The target is a pathogenicity island protein from Staphylococcus aureus.

Target sequence: MQNLLRTSVQENKIFQSLSSQTKSILLKKIMRYKKNDYLQFSTFEDTHISKQEFYILMSDLEDKKLVSKVLEVYSPYTKNSTGLILDEIIHFNDTLICDETDEDFEITPDNVKVKYKVII

Starting nanobody, numbered sequentially along the chain: QVQLQESGGGLVQPGGSLRLSCAASGRIFDDDYMSWFRQAPGKEREFVAVAIWSDGSRFYADSVQGRFTVSRDDAKNTVYLQMNSLKPEDTAVYYCAIGTREGRTYRYQYWGQGTQVTVSS

Backbone model:
């Protein structure tokens, strides 16, 4: 499983264009991820990969069925994550209710962030 | 129908470790999720980590990524939050909550009473 993820990253054309230092750090971080872990750009910022490069890499891994796109729901009131993770956009217009805070809101593209779940 | 009991809070030095527990009594369904939240004095409650019951997946807030680990013991209906490399900024009351889904509505329906974590020299 980790070997397939590593090999697929190493074969990616964007990855191959990165500096030797960025390649080494990125691979070392990627090798720590297991099935049901989540990949997100903020965790990889210290590798010096750009946001665009990261999402192109993630799109390639998704095409190969190694990761899947998920949506992390943020509160429009606090701007903090709610911890709700949705796996499809069909959940837009669903409602999140928090009984302790009365901060009910509709889930929309404006209050989600994209992450990638390792599926292998 | 579900009751939550947090335990394991306390006083710890910066750089130290602490393990919180959240025991659930009652039925937990496969599409439920157990989340940890925290609230420092004068601040909004914020998400810390979640364990998704159906597949064991785990997700963390950026501020704790790499330092905190959530795990579970299915036999005991208990979720743990292992907190390492603690910082003064982690000082808060930590709450466990269960999120449920009913149709097109997601709800944090059940909450524990909280357990105090204090990181201070």
């Amino acid at each position: 499983m980790q070997n397939l993820l590593r090999t697929s990253v190493q074969e990616n054309k964007i990855f191959q264009s990165l500096s030797s230092q960025t390649k080494s750090i990125l691979l070392k971080k990627i090798m720590r991820y297991k099935k049901n872990d989540y990949l997100q750009f903020s965790t990889f910022e210290d590798t010096h990969i750009s946001k665009q490069e990261f999402y192109i890499l993630m799109s390639d891994l998704e095409d190969k069925k190694l990761v899947s796109k998920v949506l992390e729901v943020y509160s429009p009131y606090t701007k903090n994550s709610t911890g709700l993770i949705l796996d499809e956009i069909i959940h837009f217009n669903d409602t999140l209710i928090c009984d302790e805070t009365d901060e009910d809101f509709e889930i929309t593209p404006d209050n989600v962030k994209v992450k990638y779940k390792v599926i292998i | 129908q579900v009751q939550l009991q947090e335990s394991g809070g306390g006083l710890v030095q910066p750089g130290g470790s602490l393990r919180l527990s959240c025991a659930a009594s009652g039925r937990i369904f496969d599409d439920d999720y157990m989340s940890w939240f925290r609230q420092a004095p004068g601040k909004e409650r914020e998400f810390v980590a979640v364990a998704i019951w159906s597949d064991g997946s785990r997700f963390y807030a950026d501020s704790v990524q790499g330092r905190f680990t959530v795990s579970r013991d299915d036999a005991k209906n208990t979720v743990y939050l292992q907190m390492n490399s603690l910082k003064p900024e982690d000082t808060a009351v930590y709450y466990c909550a269960i999120g449920t889904r009913e149709g097109r509505t997601y709800r944090y329906q059940y909450w524990g009473q909280g357990t105090q974590v204090t990181v201070s020299s």

All structures and binding effects here are computed, and only experiments could confirm them.

Trial 1 makes the edit R107Y in the binder's CDR3, where the arginine packs against target I97 and D99 and forms a salt bridge with D99. Predicted affinity falls, so the starting design remains the incumbent, the best design so far. The variant has no reliable pose. Tyrosine may lack the charge or flexibility that suits this acidic neighbor.

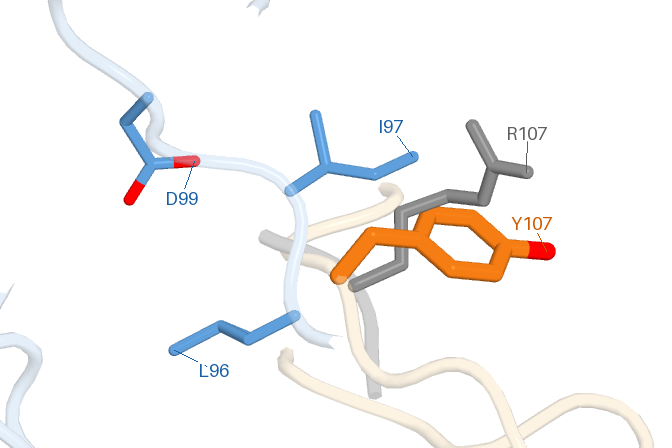
R107Y beside target L96, I97 and D99, with the old side chain gray, the new one orange and target residues blue. Each close-up shows one of several predicted models, with close polar atoms joined by dashes; the description keeps to bonds found in a majority of the models.

Trial 2 combines F59H in CDR2 with R107L. Binder F59 lies against target Y38, E72, I85 and K115, while R107 pairs with target D99. Predicted affinity falls sharply, and no dependable pose emerges. Making a well-packed ring polar and removing a charge could each contribute.

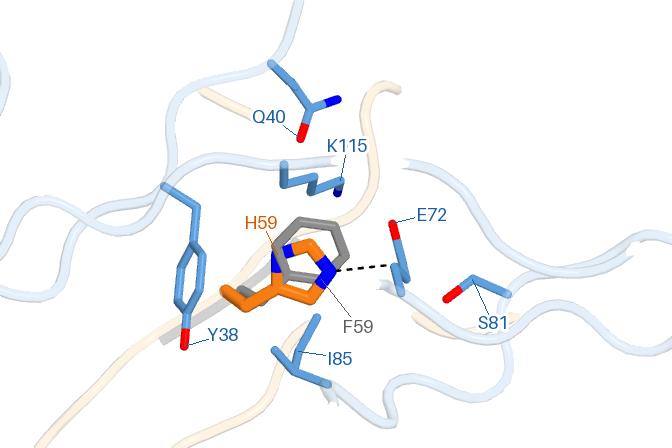
F59H among target Y38, Q40, E72, S81, I85 and K115.

Trial 3 tests Y108F in CDR3. The tyrosine hydrogen-bonds to the backbone of target T82, packs on T82 and C98, and pairs its own backbone with target I97 and D99. There is a large fall in predicted affinity, and the pose becomes uncertain. Only a hydroxyl is removed, which suggests that this position needs a side chain able to hydrogen-bond.

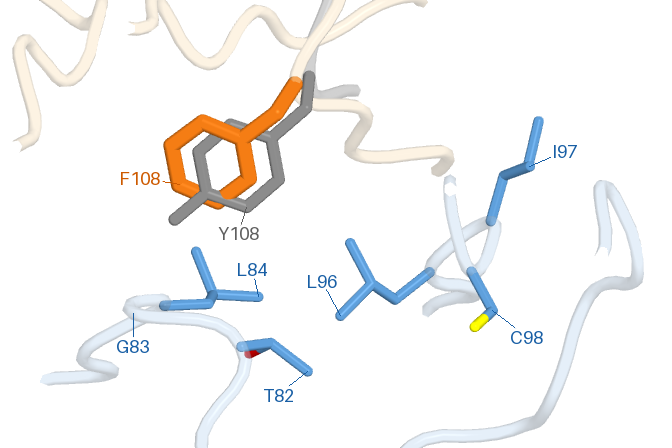
Y108F near target T82, G83, L84, L96, I97 and C98.

Trial 4 makes two CDR2 edits, V50Q and F59I. The valine only grazes target G83, and the phenylalanine rests on target Y38, E72, I85 and K115. Predicted affinity falls. Binder Q50 gains a hydrogen bond to the G83 backbone, but I59 no longer reaches E72 or K115, and binder Y33 loses its packing on target L84. The new bond apparently cannot make up for the lost packing.

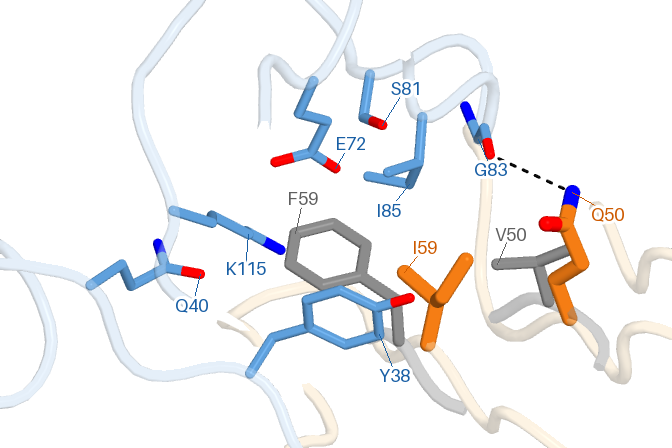
F59I and V50Q with target Y38, Q40, E72, S81, G83, I85 and K115.

Trial 5 pairs I52A in CDR2 with R107F. The isoleucine just brushes target Y38, and the arginine contacts target I97 and D99. Predicted affinity falls, with no trustworthy pose to inspect. This fits the earlier replacements of binder R107 by uncharged residues, though the smaller alanine may share the blame.

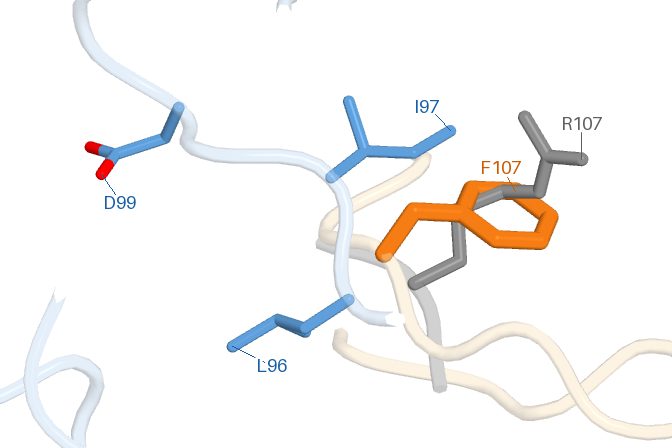
R107F beside target L96, I97 and D99.

Trial 6 introduces Y106E in CDR3. This tyrosine packs among target L84, L86, D94, L96 and I107, hydrogen-bonds to target H91, and pairs its backbone with target T95 and I97. Predicted affinity falls steeply, and the model cannot place the binder with confidence. Glutamate probably fills this largely hydrophobic site poorly, and it would bring a negative charge near D94.

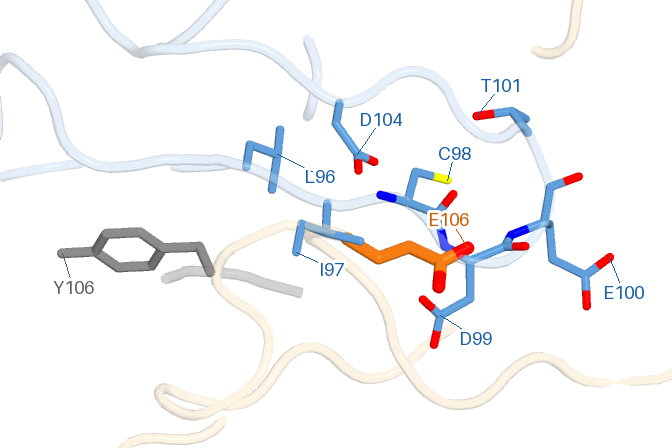
Y106E overlaid on the earlier design's pose, with target L96, I97, C98, D99, E100, T101 and D104.

Trial 7 joins F59L with Y108W, changing the binder rings that contact target Y38, E72, I85 and K115 on one side and target T82 and C98 on the other. Predicted affinity falls. The leucine keeps the same partners. The tryptophan still bonds to the T82 backbone, but packs on target G83 instead and loses the backbone pairing with target D99. Its bulk may displace the loop, although either edit could be responsible.

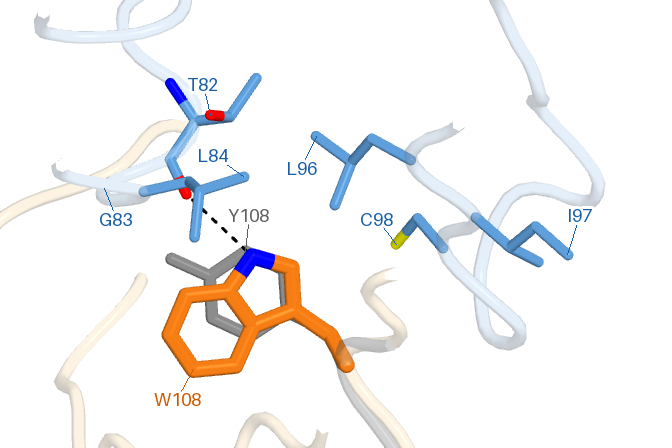
Y108W near target T82, G83, L84, L96, I97 and C98.

Trial 8 makes D55S in CDR2 along with Y108N. The aspartate forms a salt bridge with target K117 and a backbone hydrogen bond to target N36, while the tyrosine bonds to target T82. Predicted affinity holds about level, and the incumbent stays. Binder S55 makes no lasting contact, but N108 keeps the T82 bond and also bonds to and packs on target D99. Elsewhere, binder S57 bonds to K117 and binder R101 pairs with target D94, so gains may be offsetting losses.

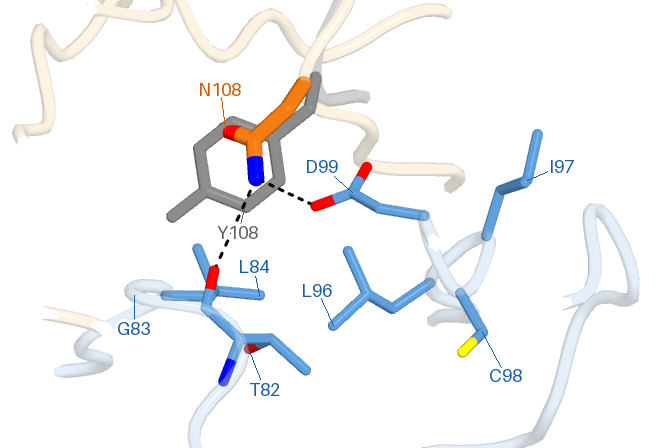
Y108N with target T82, G83, L84, L96, I97, C98 and D99.

Trial 9 tests G99L in CDR3, where the glycine has no stable contact with the target. Predicted affinity rises, and this design becomes the incumbent. The leucine packs on target L84, probably covering hydrophobic surface that glycine leaves open. Binder framework residues E44 and R45 also gain contacts with target E100, and binder R101 forms a salt bridge with target D94. The rise comes even though binder Y106 loses its contact with target L86 and binder R107 its bridge to target D99.

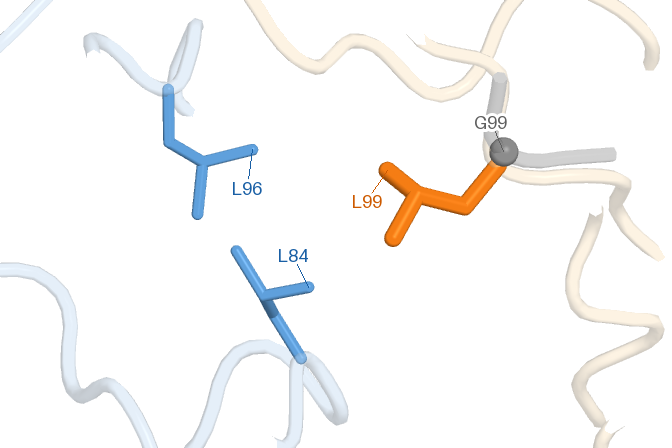
G99L beside target L84 and L96.

Trial 10 combines Y33R in CDR1 with R58V in CDR2. In the incumbent, the tyrosine packs on target L84 and bonds to the backbone of target I85, while the arginine only skims target N36 and Y38. Predicted affinity rises, and both edits are carried forward. Binder R33 keeps the I85 bond without the L84 packing, V58 stays marginal, and binder Y106 regains target L86. That restored packing may help, but the contacts do not show which edit matters.

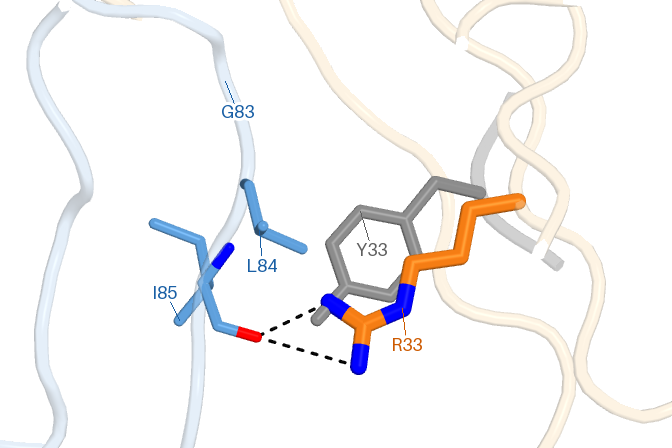
Y33R beside target G83, L84 and I85.

Trial 11 makes R101G and Y108Q, both in CDR3. The arginine forms a salt bridge with target D94, and the tyrosine bonds to and packs on target T82. Predicted affinity falls. The glutamine retains the T82 bond and pairs its backbone with target I97 and D99, but the glycine makes no steady contact. Binder R45 also loses a bridge to D99, and binder T105 a bond to target T95. The lost charge pairs are a plausible cause.

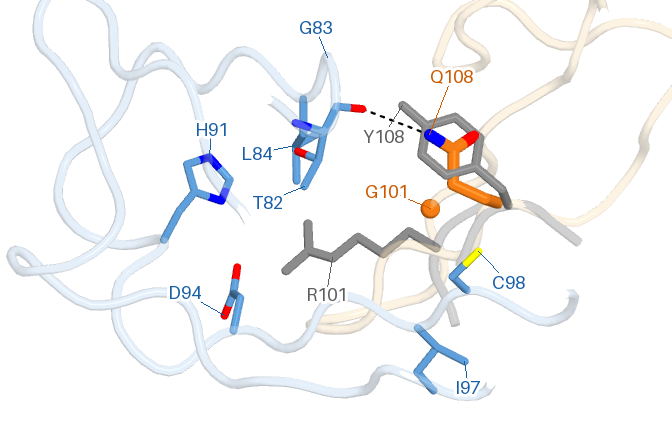
Y108Q and R101G with target T82, G83, L84, H91, D94, I97 and C98.

Trial 12 pairs I52F with Y108H. The isoleucine hardly reaches target Y38, and the tyrosine sits against target T82. Predicted affinity rises, making this the new incumbent. Binder F52 packs on target I85, while H108 leaves T82 to bond to and pack on target D99. Binder R45 moves its salt bridge from D99 to target E100. Added hydrophobic contact and a polar partner for the aspartate could both help.

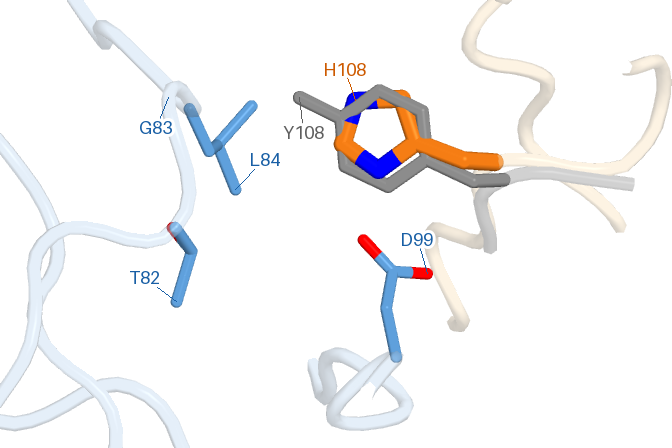
Y108H with target T82, G83, L84 and D99.

Trial 13 makes F59L together with T105I in CDR3. The phenylalanine covers target Y38, E72, I85 and K115, and the threonine bonds to target T95 and packs on target I97. Predicted affinity falls a long way, leaving no credible pose. Isoleucine lacks the threonine's hydroxyl, a loss that may compound the removal of the aromatic ring.

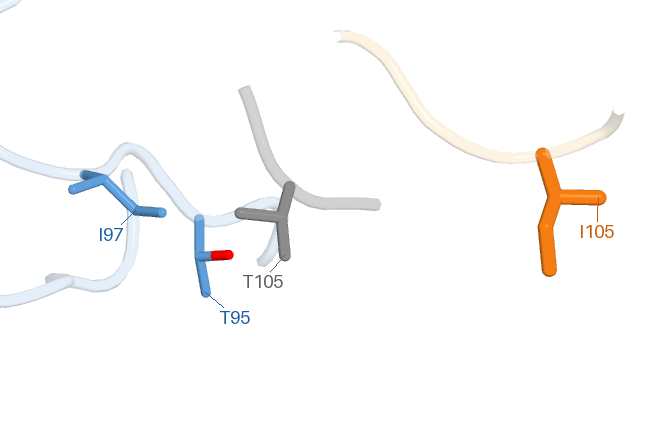
T105I overlaid on the earlier design's pose, beside target T95 and I97.

Trial 14 tests F59M alone, replacing the ring that lies on target Y38, E72, I85 and K115. Predicted affinity falls. Methionine touches the same residues, so the contacts alone do not explain the result. A flat, rigid ring probably fits this surface more closely than a flexible chain.

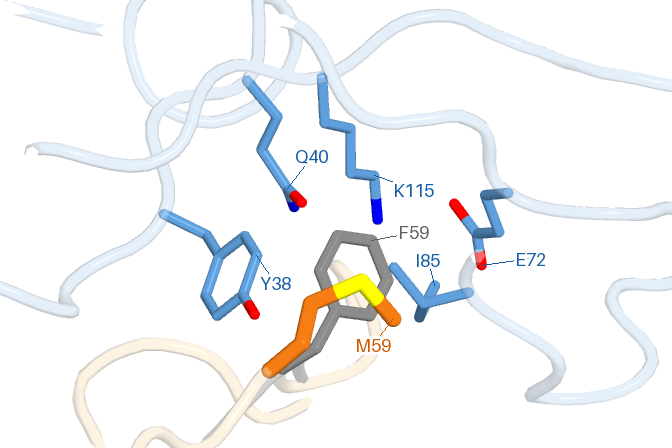
F59M among target Y38, Q40, E72, I85 and K115.

Trial 15 combines V58F with Y106S. The valine is at the fringe of target Y38, while the tyrosine occupies the site around target L84, L86 and L96 and bonds to target H91. The fall in predicted affinity is large, and the pose is unresolved. Serine would leave that site mostly empty, a likely cause, although the edit at binder position 58 is not tested alone.

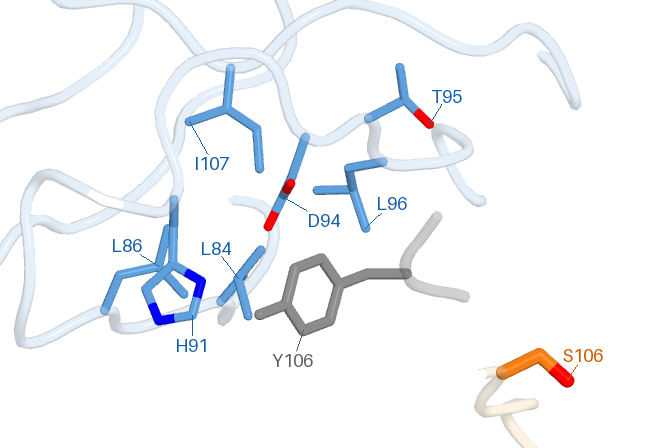
Y106S overlaid on the earlier design's pose, with target L84, L86, H91, D94, T95, L96 and I107.

Trial 16 joins F59L with H108R. The phenylalanine packs on the patch around target Y38 and I85, and the histidine bonds to and packs on target D99. Predicted affinity falls sharply. Binder L59 keeps its partners, and R108 gains a salt bridge with D99 and a bond to the backbone of target T82, while binder D62 loses its bond to target S42. These contacts hardly account for so large a fall, and they show that an added salt bridge is no guarantee of improvement.

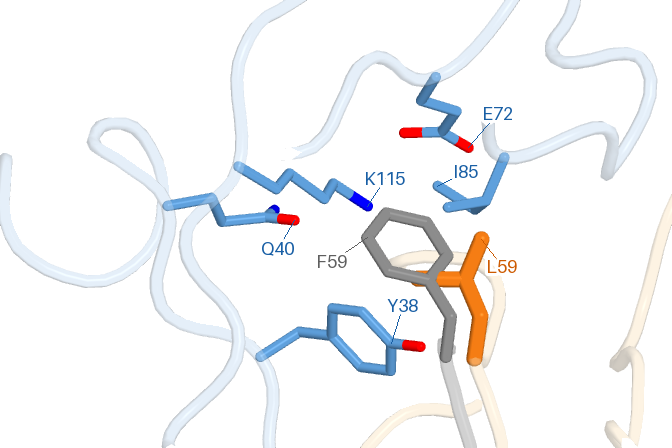
F59L among target Y38, Q40, E72, I85 and K115.

Trial 17 makes V58R and H108Y, restoring two starting residues. The valine scarcely meets target Y38, and the histidine engages target D99. Predicted affinity falls. Binder R58 remains peripheral, and Y108 bonds to the backbone of target T82 instead of to D99. Binder R45, S57 and Y106 lose their polar links to target E100, Y38 and H91, respectively. At least one of V58 and H108 therefore seems to benefit the incumbent.

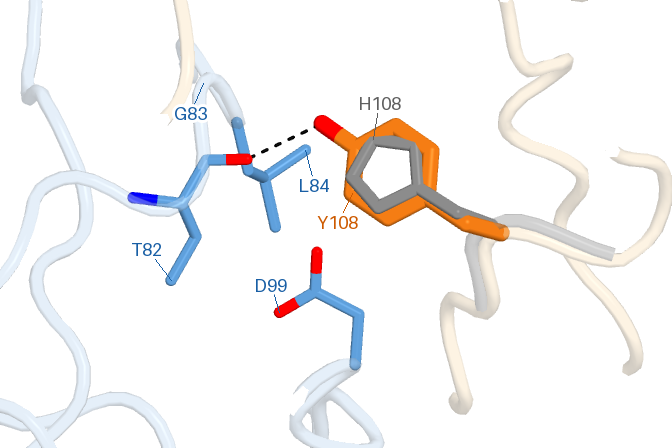
H108Y with target T82, G83, L84 and D99.

Trial 18 pairs F52A with Y106D. The phenylalanine packs on target I85, and the tyrosine sits among target L84, L86, D94, L96 and I107. Predicted affinity falls heavily, with no convincing pose. Both edits remove aromatic packing, and the aspartate probably meets the same difficulty as glutamate did at this position.

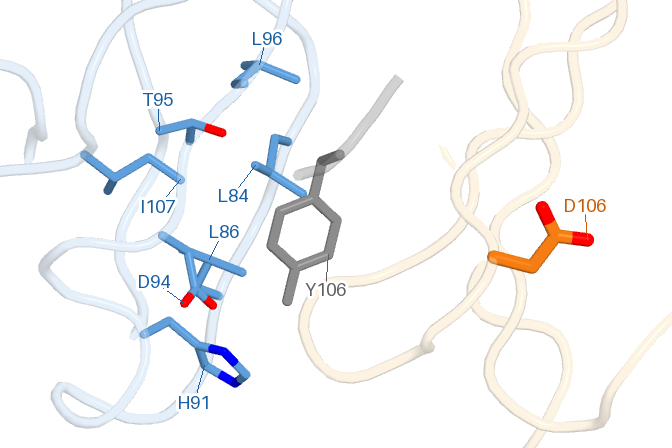
Y106D overlaid on the earlier design's pose, with target L84, L86, H91, D94, T95, L96 and I107.

The best design overall is the incumbent from trial 12, carrying Y33R, I52F, R58V, G99L and Y108H. Its predicted affinity is far above the starting design's, and its interface is modelled with confidence.

Final sequence: QVQLQESGGGLVQPGGSLRLSCAASGRIFDDDRMSWFRQAPGKEREFVAVAFWSDGSVFYADSVQGRFTVSRDDAKNTVYLQMNSLKPEDTAVYYCAILTREGRTYRHQYWGQGTQVTVSS

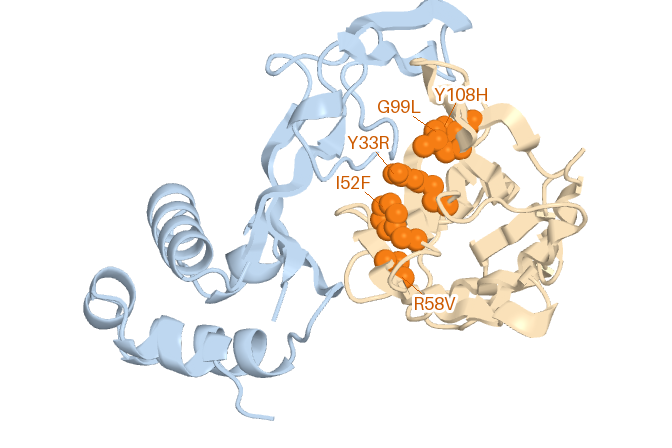
The whole final complex, with the target pale blue, the binder pale orange and side chains that differ from the start as orange spheres.

The predictions favor a binder whose CDR3 pairs its backbone with the target strand at T95 and I97, supported by two aromatic anchors. Binder Y106 fills the site lined by target L84, L86, L96 and I107, and binder F59 covers target Y38, E72, I85 and K115. Every design that replaces either has lower predicted affinity. Next to these anchors, the predictions favor leucine at binder position 99, near target L84. They also accept phenylalanine at binder position 52, against target I85, though that edit is never isolated.

The target's acidic residues appear to want basic or polar partners. In the final model, binder R101 and R104 pair with target D94, binder R107 with target D102, and binder R45 with target E100. Binder position 108 seems to need a hydrogen-bonding side chain, and the best design places histidine there against target D99. The predictions argue against small or acidic residues at binder position 106, giving up phenylalanine at 59, uncharged hydrophobic or aromatic residues at 107, and phenylalanine at 108.